Side-chain replacements in an antibody Fv against a Pediococcus bacteriocin immunity protein

The target is a bacteriocin immunity protein from Pediococcus, with this sequence: MGEFTMNEKYQQLSELIGKAFFEPEFKSDPKIQNTITTAATQLHNHEDYTKIAVELSLGITNLYLTQHKVATILKTIYDFVADDADATKLDLQTRRNLGILSGYVRSPLNSDKIW

The starting Fv, numbered sequentially along its heavy (H:) and light (L:) chains, is: VH: EVQLVQSGAEVKKPGASVKVSCKASGYNVINSLMYWVRQAPGQGLEWIGEIFFANSKKNFNEKFKSRATLTVDTSTSTAYLELSSLRSEDTAVYYCARNLSLAYWGQGTLVTVSS VL: DIQMTQSPSSLSASVGDRVTITCKASQNIDQGVAWFQQKPGKAPKGLIRSASSLQSGVPSRFSGSGSGTDFTLTISSLQPEDFATYYCQQNYETPWTFGQGTKVEIK

Co-folded model of the target and the binder:
């Protein structure tokens, strides 16, 4: 799994994302739908691979930690991108946006208001 | 490249606590989960729980939830398992592992609990 | 909790033999099975993920199959280095649970 070129990684991830659309969990879970659809759109728009990997890693991790289960295809996607999901390689604006995209885990309505 | 290096063997008395460390290298830990699994002598493997480095969010096997503490130190890329109120049945090799498919494992830490 | 039952508990085979190990889940887990090899004193090593996907660096003589409740690990031509204990693991739903193991001994 680990020696793909960036173009090969992009193509392989696109294939995995495509398979996820056919999973029963995709049809039944809006959070899975959002995670997969967002990644598909980013891939279609040729967005930066590292950014996509970080967002997928965060999204799948949050689903797993809240649901205590994870569909096999999401597990495969996570394992494919996990080594590439290095947020420190992203520019400051992108990292700031990922904080917003991660649901701003410090919601102004409750717990972690200062983040 | 990915390495998980654990702390050395421990001998404890019943009622004591033990803290096992797992230092990760070869990847960025921030967007990753660290899993803890144990194996009693001559027995199978048992999942203890996991922790997400980025925000310290945790899941536990209910069997261990009241006695296990999982922490991370992102500055040293190190995860910790602390197990309290030790009993003889807690004698086991304790492993850290990474990825949803448990693709990367530490070398294990033998914890012996004896009077 | 999802129970994983392996069979056999142990087996003896000769180099070159085809070895089959089975694992049965207590409920439908789709393809949420991984297979691990463990040698004495070592951490487990991943072989198969998602029931049939070979991990990187694992020899092609290893294969996995199954979906639902019945899963199989096959070694098509047993080699001396394949002497080990093999575990299945369900990763469909927490708590993650493992089979009790199958010890493969070389005659």
């Amino acid at each position: 799994m680990g020696e793909f070129t960036m173009n090969e990684k992009y193509q392989q991830l696109s294939e995995l994302i495509g398979k996820a659309f056919f999973e029963p969990e995709f049809k039944s879970d809006p959070k899975i739908q959002n995670t997969i659809t967002t990644a598909a759109t980013q891939l279609h728009n040729h967005e930066d691979y590292t950014k996509i990997a970080v967002e997928l890693s965060l999204g799948i991790t949050n689903l797993y930690l809240t649901q205590h289960k994870v569909a096999t295809i999401l597990k495969t996607i996570y394992d494919f991108v996990a080594d590439d999901a290095d947020a420190t390689k992203l520019d400051l604006q992108t990292r700031r946006n990922l904080g917003i995209l991660s649901g701003y885990v410090r919601s102004p309505l409750n717990s972690d208001k200062i983040w | 490249e990915v390495q998980l290096v654990q702390s050395g063997a421990e001998v404890k008395k019943p009622g004591a606590s033990v803290k096992v460390s797992c230092k990760a290298s070869g990847y960025n830990v921030i967007n990753s989960l660290m899993y803890w699994v144990r194996q009693a002598p001559g027995q199978g493997l048992e999942w203890i729980g996991e922790i997400f480095f980025a925000n310290s969010k945790k899941n536990f096997n209910e069997k261990f939830k009241s006695r296990a503490t999982l922490t991370v130190d992102t500055s040293t890329s190190t995860a910790y398992l602390e197990l309290s109120s030790l009993r003889s049945e807690d004698t086991a090799v304790y492993y850290c592992a990474r990825n949803l498919s448990l693709a990367y494992w530490g070398q294990g830490t033998l914890v012996t609990v004896s009077s | 909790d999802i129970q994983m039952t392996q069979s056999p508990s142990s087996l003896s085979a000769s180099v070159g033999d085809r070895v089959t190990i089975t694992c049965k889940a207590s409920q439908n887990i789709d393809q949420g099975v991984a297979w691990f090899q463990q040698k004495p004193g070592k951490a487990p090593k991943g072989l198969i993920r998602s029931a049939s996907s070979l991990q990187s660096g694992v020899p092609s003589r290893f294969s996995g199959s199954g979906s639902g409740t019945d899963f199989t690990l096959t070694i098509s031509s047993l080699q001396p280095e394949d002497f080990a204990t093999y575990y299945c693991q369900q990763n469909y739903e927490t708590p993650w649970t493992f089979g009790q193991g199958t010890k493969v001994e070389i005659k």

All structures and binding effects described here come from computation, and none from measurement.

The first variant is H:Y35N in CDR-H1, where H:Tyr35 rests against the target's Tyr64 (target residues carry no prefix). Predicted binding is essentially unchanged, and the starting design remains the template. The asparagine makes no lasting target contact. Elsewhere, H:Asn99 gains a hydrogen bond to Tyr78 and L:Tyr92 leaves Lys69. The ring seems dispensable, perhaps because other binder residues also surround Tyr64.

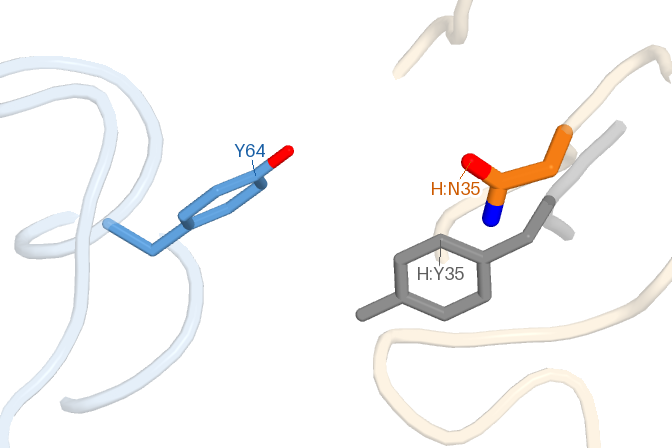
H:Y35N near Tyr64, with the old side chain in gray, the new one in orange and target residues in blue. These views use one predicted model apiece and draw its polar contacts as dashes; the text goes by what most predictions agree on, which may be fewer bonds.

In CDR-H2, H:N59R replaces an asparagine that hydrogen-bonds to the backbone of Leu65. Predicted affinity falls, so the asparagine stays. The complex cannot be modelled reliably, leaving the new contacts unknown. Arginine may be too long to reach the same backbone site comfortably.

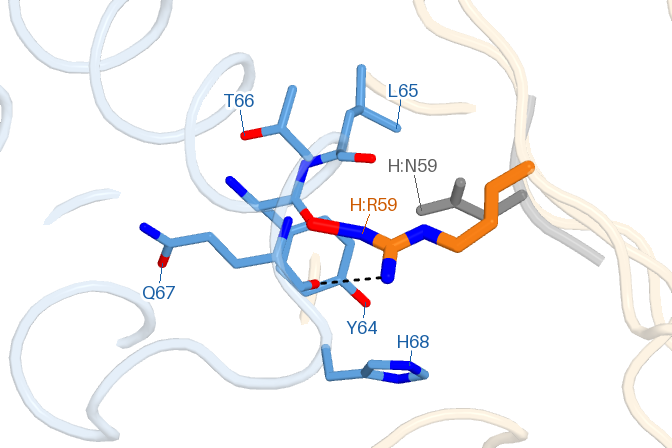
H:N59R with the target stretch from Tyr64 to His68.

H:A54L enlarges a CDR-H2 residue that has no consistent target contact. The replacement is predicted to strengthen binding, and this variant becomes the template. Leucine grazes Leu58 and the loop residues Gly99, Ile100 and Ser102, while H:Asn99 gains a hydrogen bond to Tyr78. The longer side chain probably reaches a partly nonpolar patch beyond alanine's range.

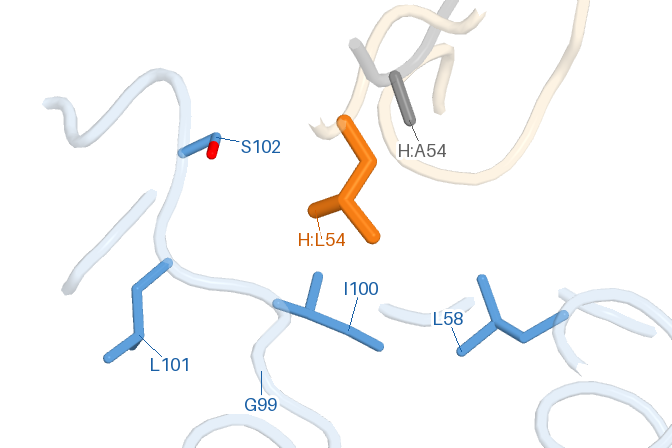
H:A54L with Leu58 and the stretch from Gly99 to Ser102.

H:K57L removes the charge from a CDR-H2 residue lying against Leu65. It underperforms in silico and is dropped. Leucine keeps the Leu65 contact, but H:Ile30 loses touch with Ile100. The local contacts do not explain the result, though they show that a hydrophobic neighbor is no guarantee that a hydrophobic replacement will help.

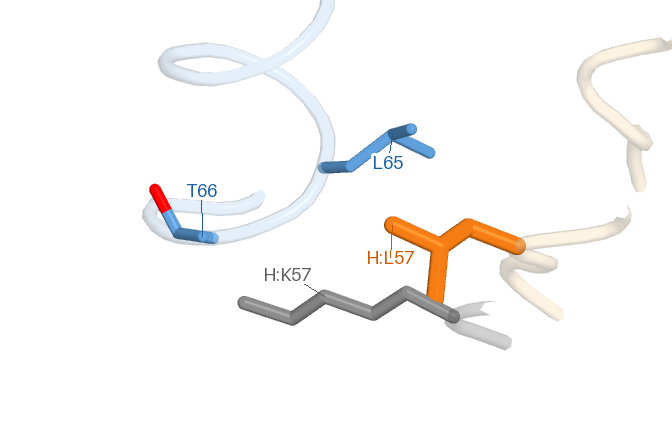
H:K57L beside Leu65 and Thr66.

H:Glu50, also in CDR-H2, both touches and hydrogen-bonds to Tyr64. With H:E50V, predicted binding is sharply reduced, and the template keeps its glutamate. No dependable binding geometry emerges. Valine is shorter and cannot accept a hydrogen bond, so it would likely leave the tyrosine hydroxyl short of a partner.

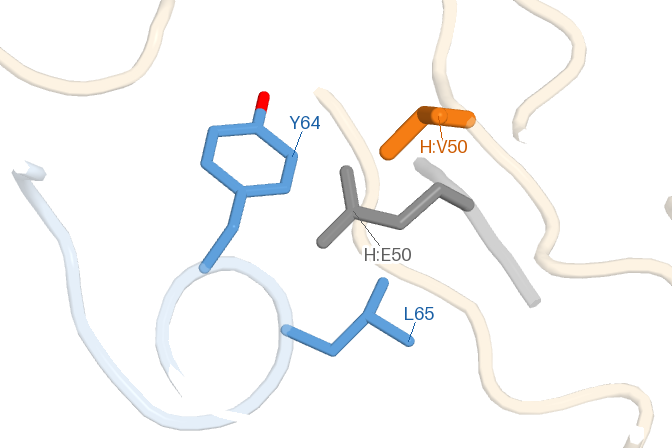
H:E50V beside Tyr64 and Leu65.

L:Q31E adds a negative charge in CDR-L1, where glutamine only skims Thr72. It is predicted to be damaging and is not kept. Glutamate skims the same residue, but the Fv settles differently on the target. H:Asn28 trades Thr88 for Asp86, L:Asn91 gains a backbone hydrogen bond to Lys75, and the links from H:Ile30 to Ile100 and H:Asn99 to Tyr78 disappear. The cost may come from this repositioning.

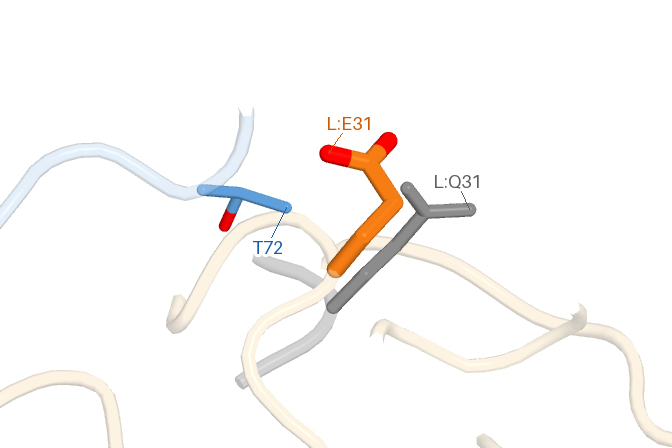
L:Q31E near Thr72.

In CDR-L3, L:W96N exchanges a tryptophan that sits against Tyr64 for a small polar residue. Predicted affinity falls, and the template stands. Asparagine hardly reaches Tyr64. H:Asn99 also loses Tyr78, while H:Asn28 leaves Thr88 and hydrogen-bonds to Asp86. The broad indole probably gives Tyr64 a cover that an amide cannot.

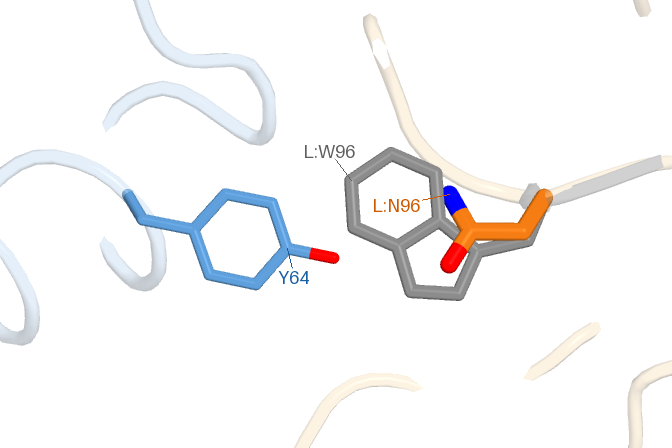
L:W96N beside Tyr64.

H:F52T replaces the CDR-H2 ring that lies across Thr61 and Leu65 on a target helix. This variant underperforms badly in silico and is set aside. Its placement on the target is too uncertain to assign contacts. Threonine likely offers too little nonpolar surface to cover this face of the helix.

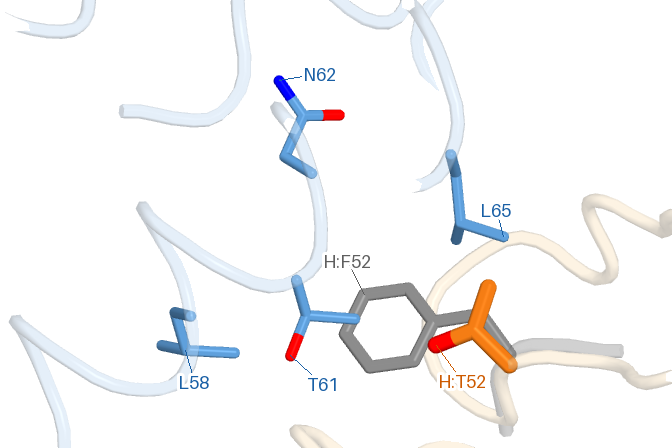
H:F52T with Leu58, Thr61, Asn62 and Leu65.

H:L54F puts a ring in place of the leucine that lightly touches Leu58, Gly99, Ile100 and Ser102. Predicted binding is reduced, so leucine is retained. Phenylalanine presses more fully against Leu58, Gly99 and Ile100, and L:Asn91 gains hydrogen bonds to Lys75. However, H:Asn28 loses Thr88, H:Asn99 loses its bond to Tyr78, and L:Tyr92 loses Lys69. The bulkier ring may improve its own contacts at the expense of the wider fit.

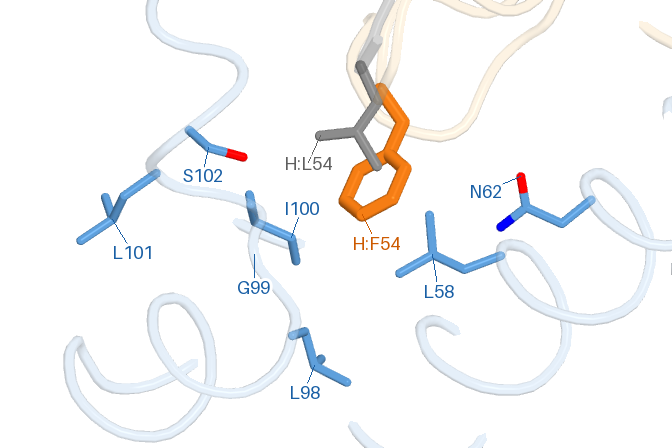
H:L54F with Leu58, Asn62 and the stretch from Leu98 to Ser102.

In CDR-H3, H:Y104F removes the hydroxyl from a tyrosine that hydrogen-bonds to Asp83. The replacement is predicted to weaken binding and is discarded. Phenylalanine has no stable target contact, and H:Asn99 loses its bond to Tyr78. New contacts from H:Asn28 to Asp86, H:Asn31 to Ser57 and H:Leu100 to Lys75 do not compensate. The hydroxyl appears to be what ties this position to the acidic Asp83.

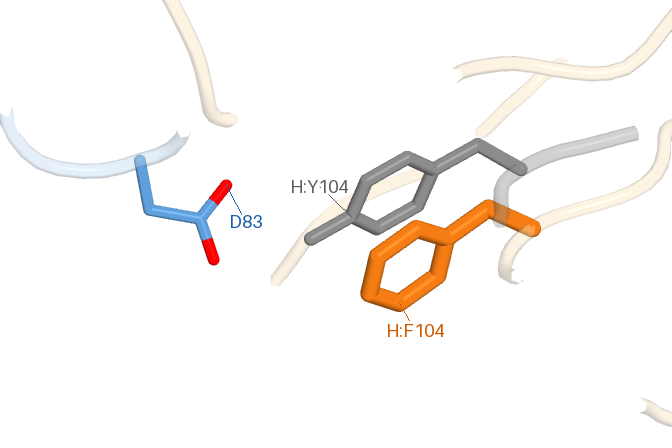
H:Y104F near Asp83.

H:F52G removes the whole side chain that contacts Thr61 and Leu65. Predicted affinity falls steeply, and phenylalanine stays in the template. As with threonine, the modelled complex is unreliable. Both results suggest that this helix face needs a large nonpolar partner, although glycine may also loosen the loop.

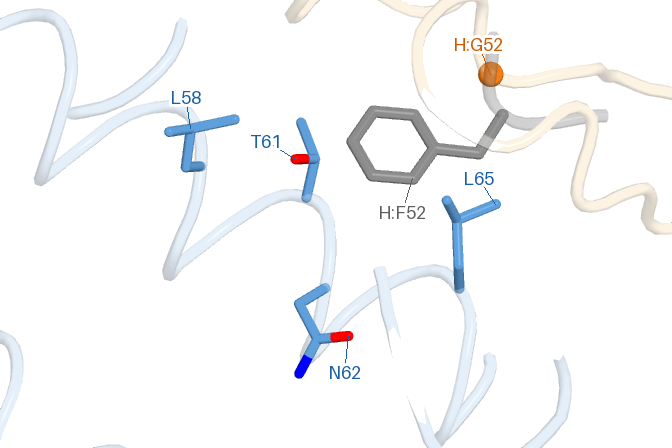
H:F52G with Leu58, Thr61, Asn62 and Leu65.

H:L100M changes a CDR-H3 leucine that contacts Tyr64 and Tyr78. It is predicted to be tolerated, with no clear gain, so the template is unaltered. Methionine keeps both tyrosines and also reaches Ile60. L:Asn91 gains a backbone hydrogen bond to Lys75, while L:Tyr92 loses Lys69. A flexible chain of similar volume seems to fill this hydrophobic site about as well as leucine.

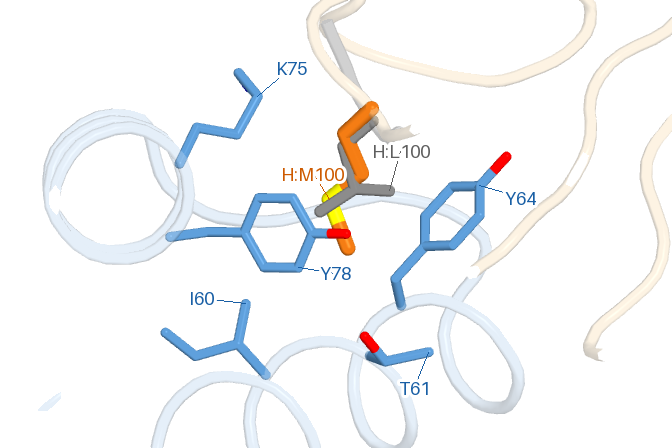
H:L100M among Ile60, Thr61, Tyr64, Lys75 and Tyr78.

In CDR-H1, H:N28S shortens an asparagine that leans on Thr88. Predicted binding is improved, and the serine joins H:Leu54 in the template. It makes only light contact with Asp86, Ala87 and Thr88. A smaller polar residue may sit more easily where the target's loop meets a helix, but the contacts give no clear explanation.

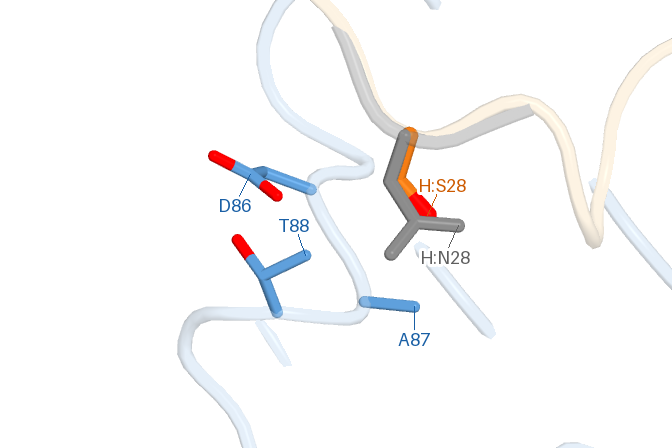
H:N28S beside Asp86, Ala87 and Thr88.

H:L100F replaces the leucine that touches Tyr64 and Tyr78 and, in this template, forms a backbone hydrogen bond to Lys75. The variant outperforms the template in silico and takes its place. Phenylalanine contacts Ile60, Tyr64, Val70, Lys75 and Tyr78, and its backbone bonds to Asp79. H:Ser28 settles against Asp86, and the backbones of H:Asn31 and H:Leu33 bond to Ser57 and Tyr78, respectively. H:Asn31 gives up a bond to Ala85, L:Thr94 gives up one to His68, and H:Asn99 leaves Tyr78. Since methionine reached Ile60 without benefit, the gain probably comes from a broad, rigid ring filling the site more completely.

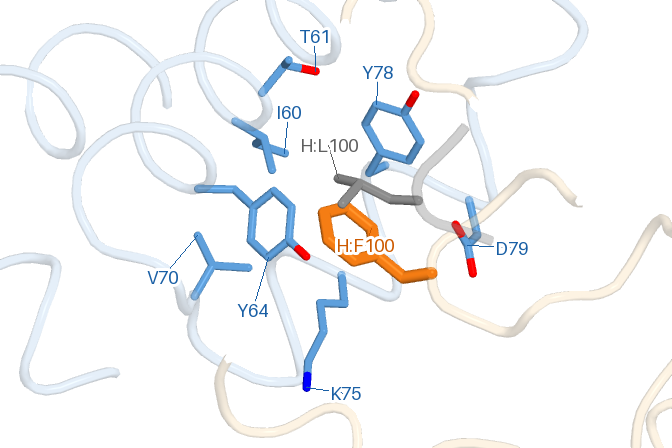
H:L100F among Ile60, Tyr64, Val70, Lys75, Tyr78 and Asp79.

H:L54P substitutes proline for the leucine, which now rests on Ile100. It is predicted to be damaging, and the template is left as it is. Proline contacts Leu58 instead, while H:Asn31 and L:Thr94 gain hydrogen bonds to Ala85 and His68, respectively. Like alanine, it may be too short to reach Ile100, and it also constrains the backbone. With phenylalanine apparently too bulky, leucine seems the best size match.

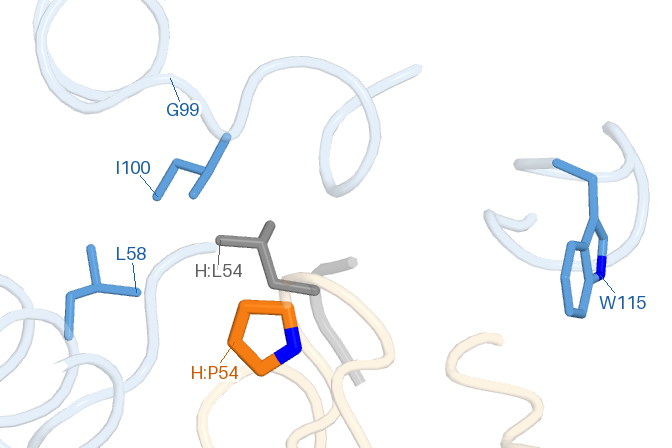
H:L54P with Leu58, Gly99, Ile100 and Trp115.

In CDR-L3, L:N91S shortens an asparagine that lies against Lys75 and hydrogen-bonds to it through both backbone and side chain. Predicted binding is greatly reduced, and the replacement is not carried forward. Serine keeps both kinds of bond but loses the close packing. H:Leu33 loses its bond to Tyr78, H:Glu50 leaves Leu65 and H:Asn99 leaves Asp79, although H:Asn31 and H:Asn59 gain bonds to Ala85 and His68. Asparagine's extra bulk may help seat the wider interface, which hydrogen bonds alone would not ensure.

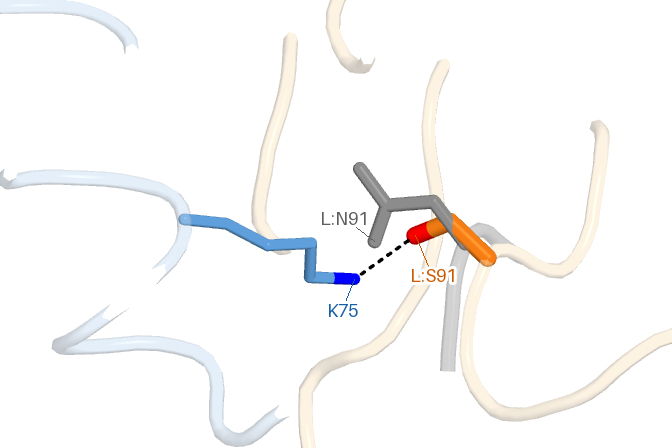
L:N91S beside Lys75.

The best design overall combines H:A54L, H:N28S and H:L100F. It far outperforms the starting Fv in silico, and its interface is modelled with confidence. Its sequence is: VH: EVQLVQSGAEVKKPGASVKVSCKASGYSVINSLMYWVRQAPGQGLEWIGEIFFLNSKKNFNEKFKSRATLTVDTSTSTAYLELSSLRSEDTAVYYCARNFSLAYWGQGTLVTVSS VL: DIQMTQSPSSLSASVGDRVTITCKASQNIDQGVAWFQQKPGKAPKGLIRSASSLQSGVPSRFSGSGSGTDFTLTISSLQPEDFATYYCQQNYETPWTFGQGTKVEIK

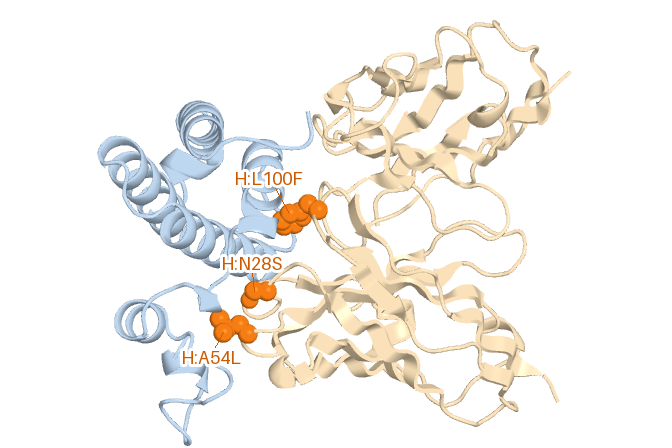
The whole final complex, with the target in pale blue, the binder in pale orange and the side chains that differ from the start as orange spheres.

Against this target, the predictions favor a hydrophobic core with well-placed polar partners. The core needs large nonpolar side chains: H:Phe52 across Leu58, Thr61 and Leu65, H:Phe100 in the site between Tyr64 and Tyr78, and L:Trp96 against Tyr64. H:Leu33 also lies here but was never varied, while the ring at H:35 appears optional. The favored polar partners are H:Glu50 for Tyr64, H:Asn59 for the Leu65 backbone, L:Asn91 for Lys75 and H:Tyr104 for Asp83, which also forms an untested salt bridge with H:Arg98. At the edges, the predictions prefer a medium aliphatic residue at H:54 beside Ile100 and a small polar one at H:28, where serine hydrogen-bonds to Asp86 in the final model.

The predictions argue most strongly against shrinking H:Phe52 or L:Asn91 and against a short nonpolar residue in place of H:Glu50. They also disfavor asparagine at L:96, loss of the H:Tyr104 hydroxyl, phenylalanine or proline at H:54, leucine at H:57, arginine at H:59 and glutamate at L:31.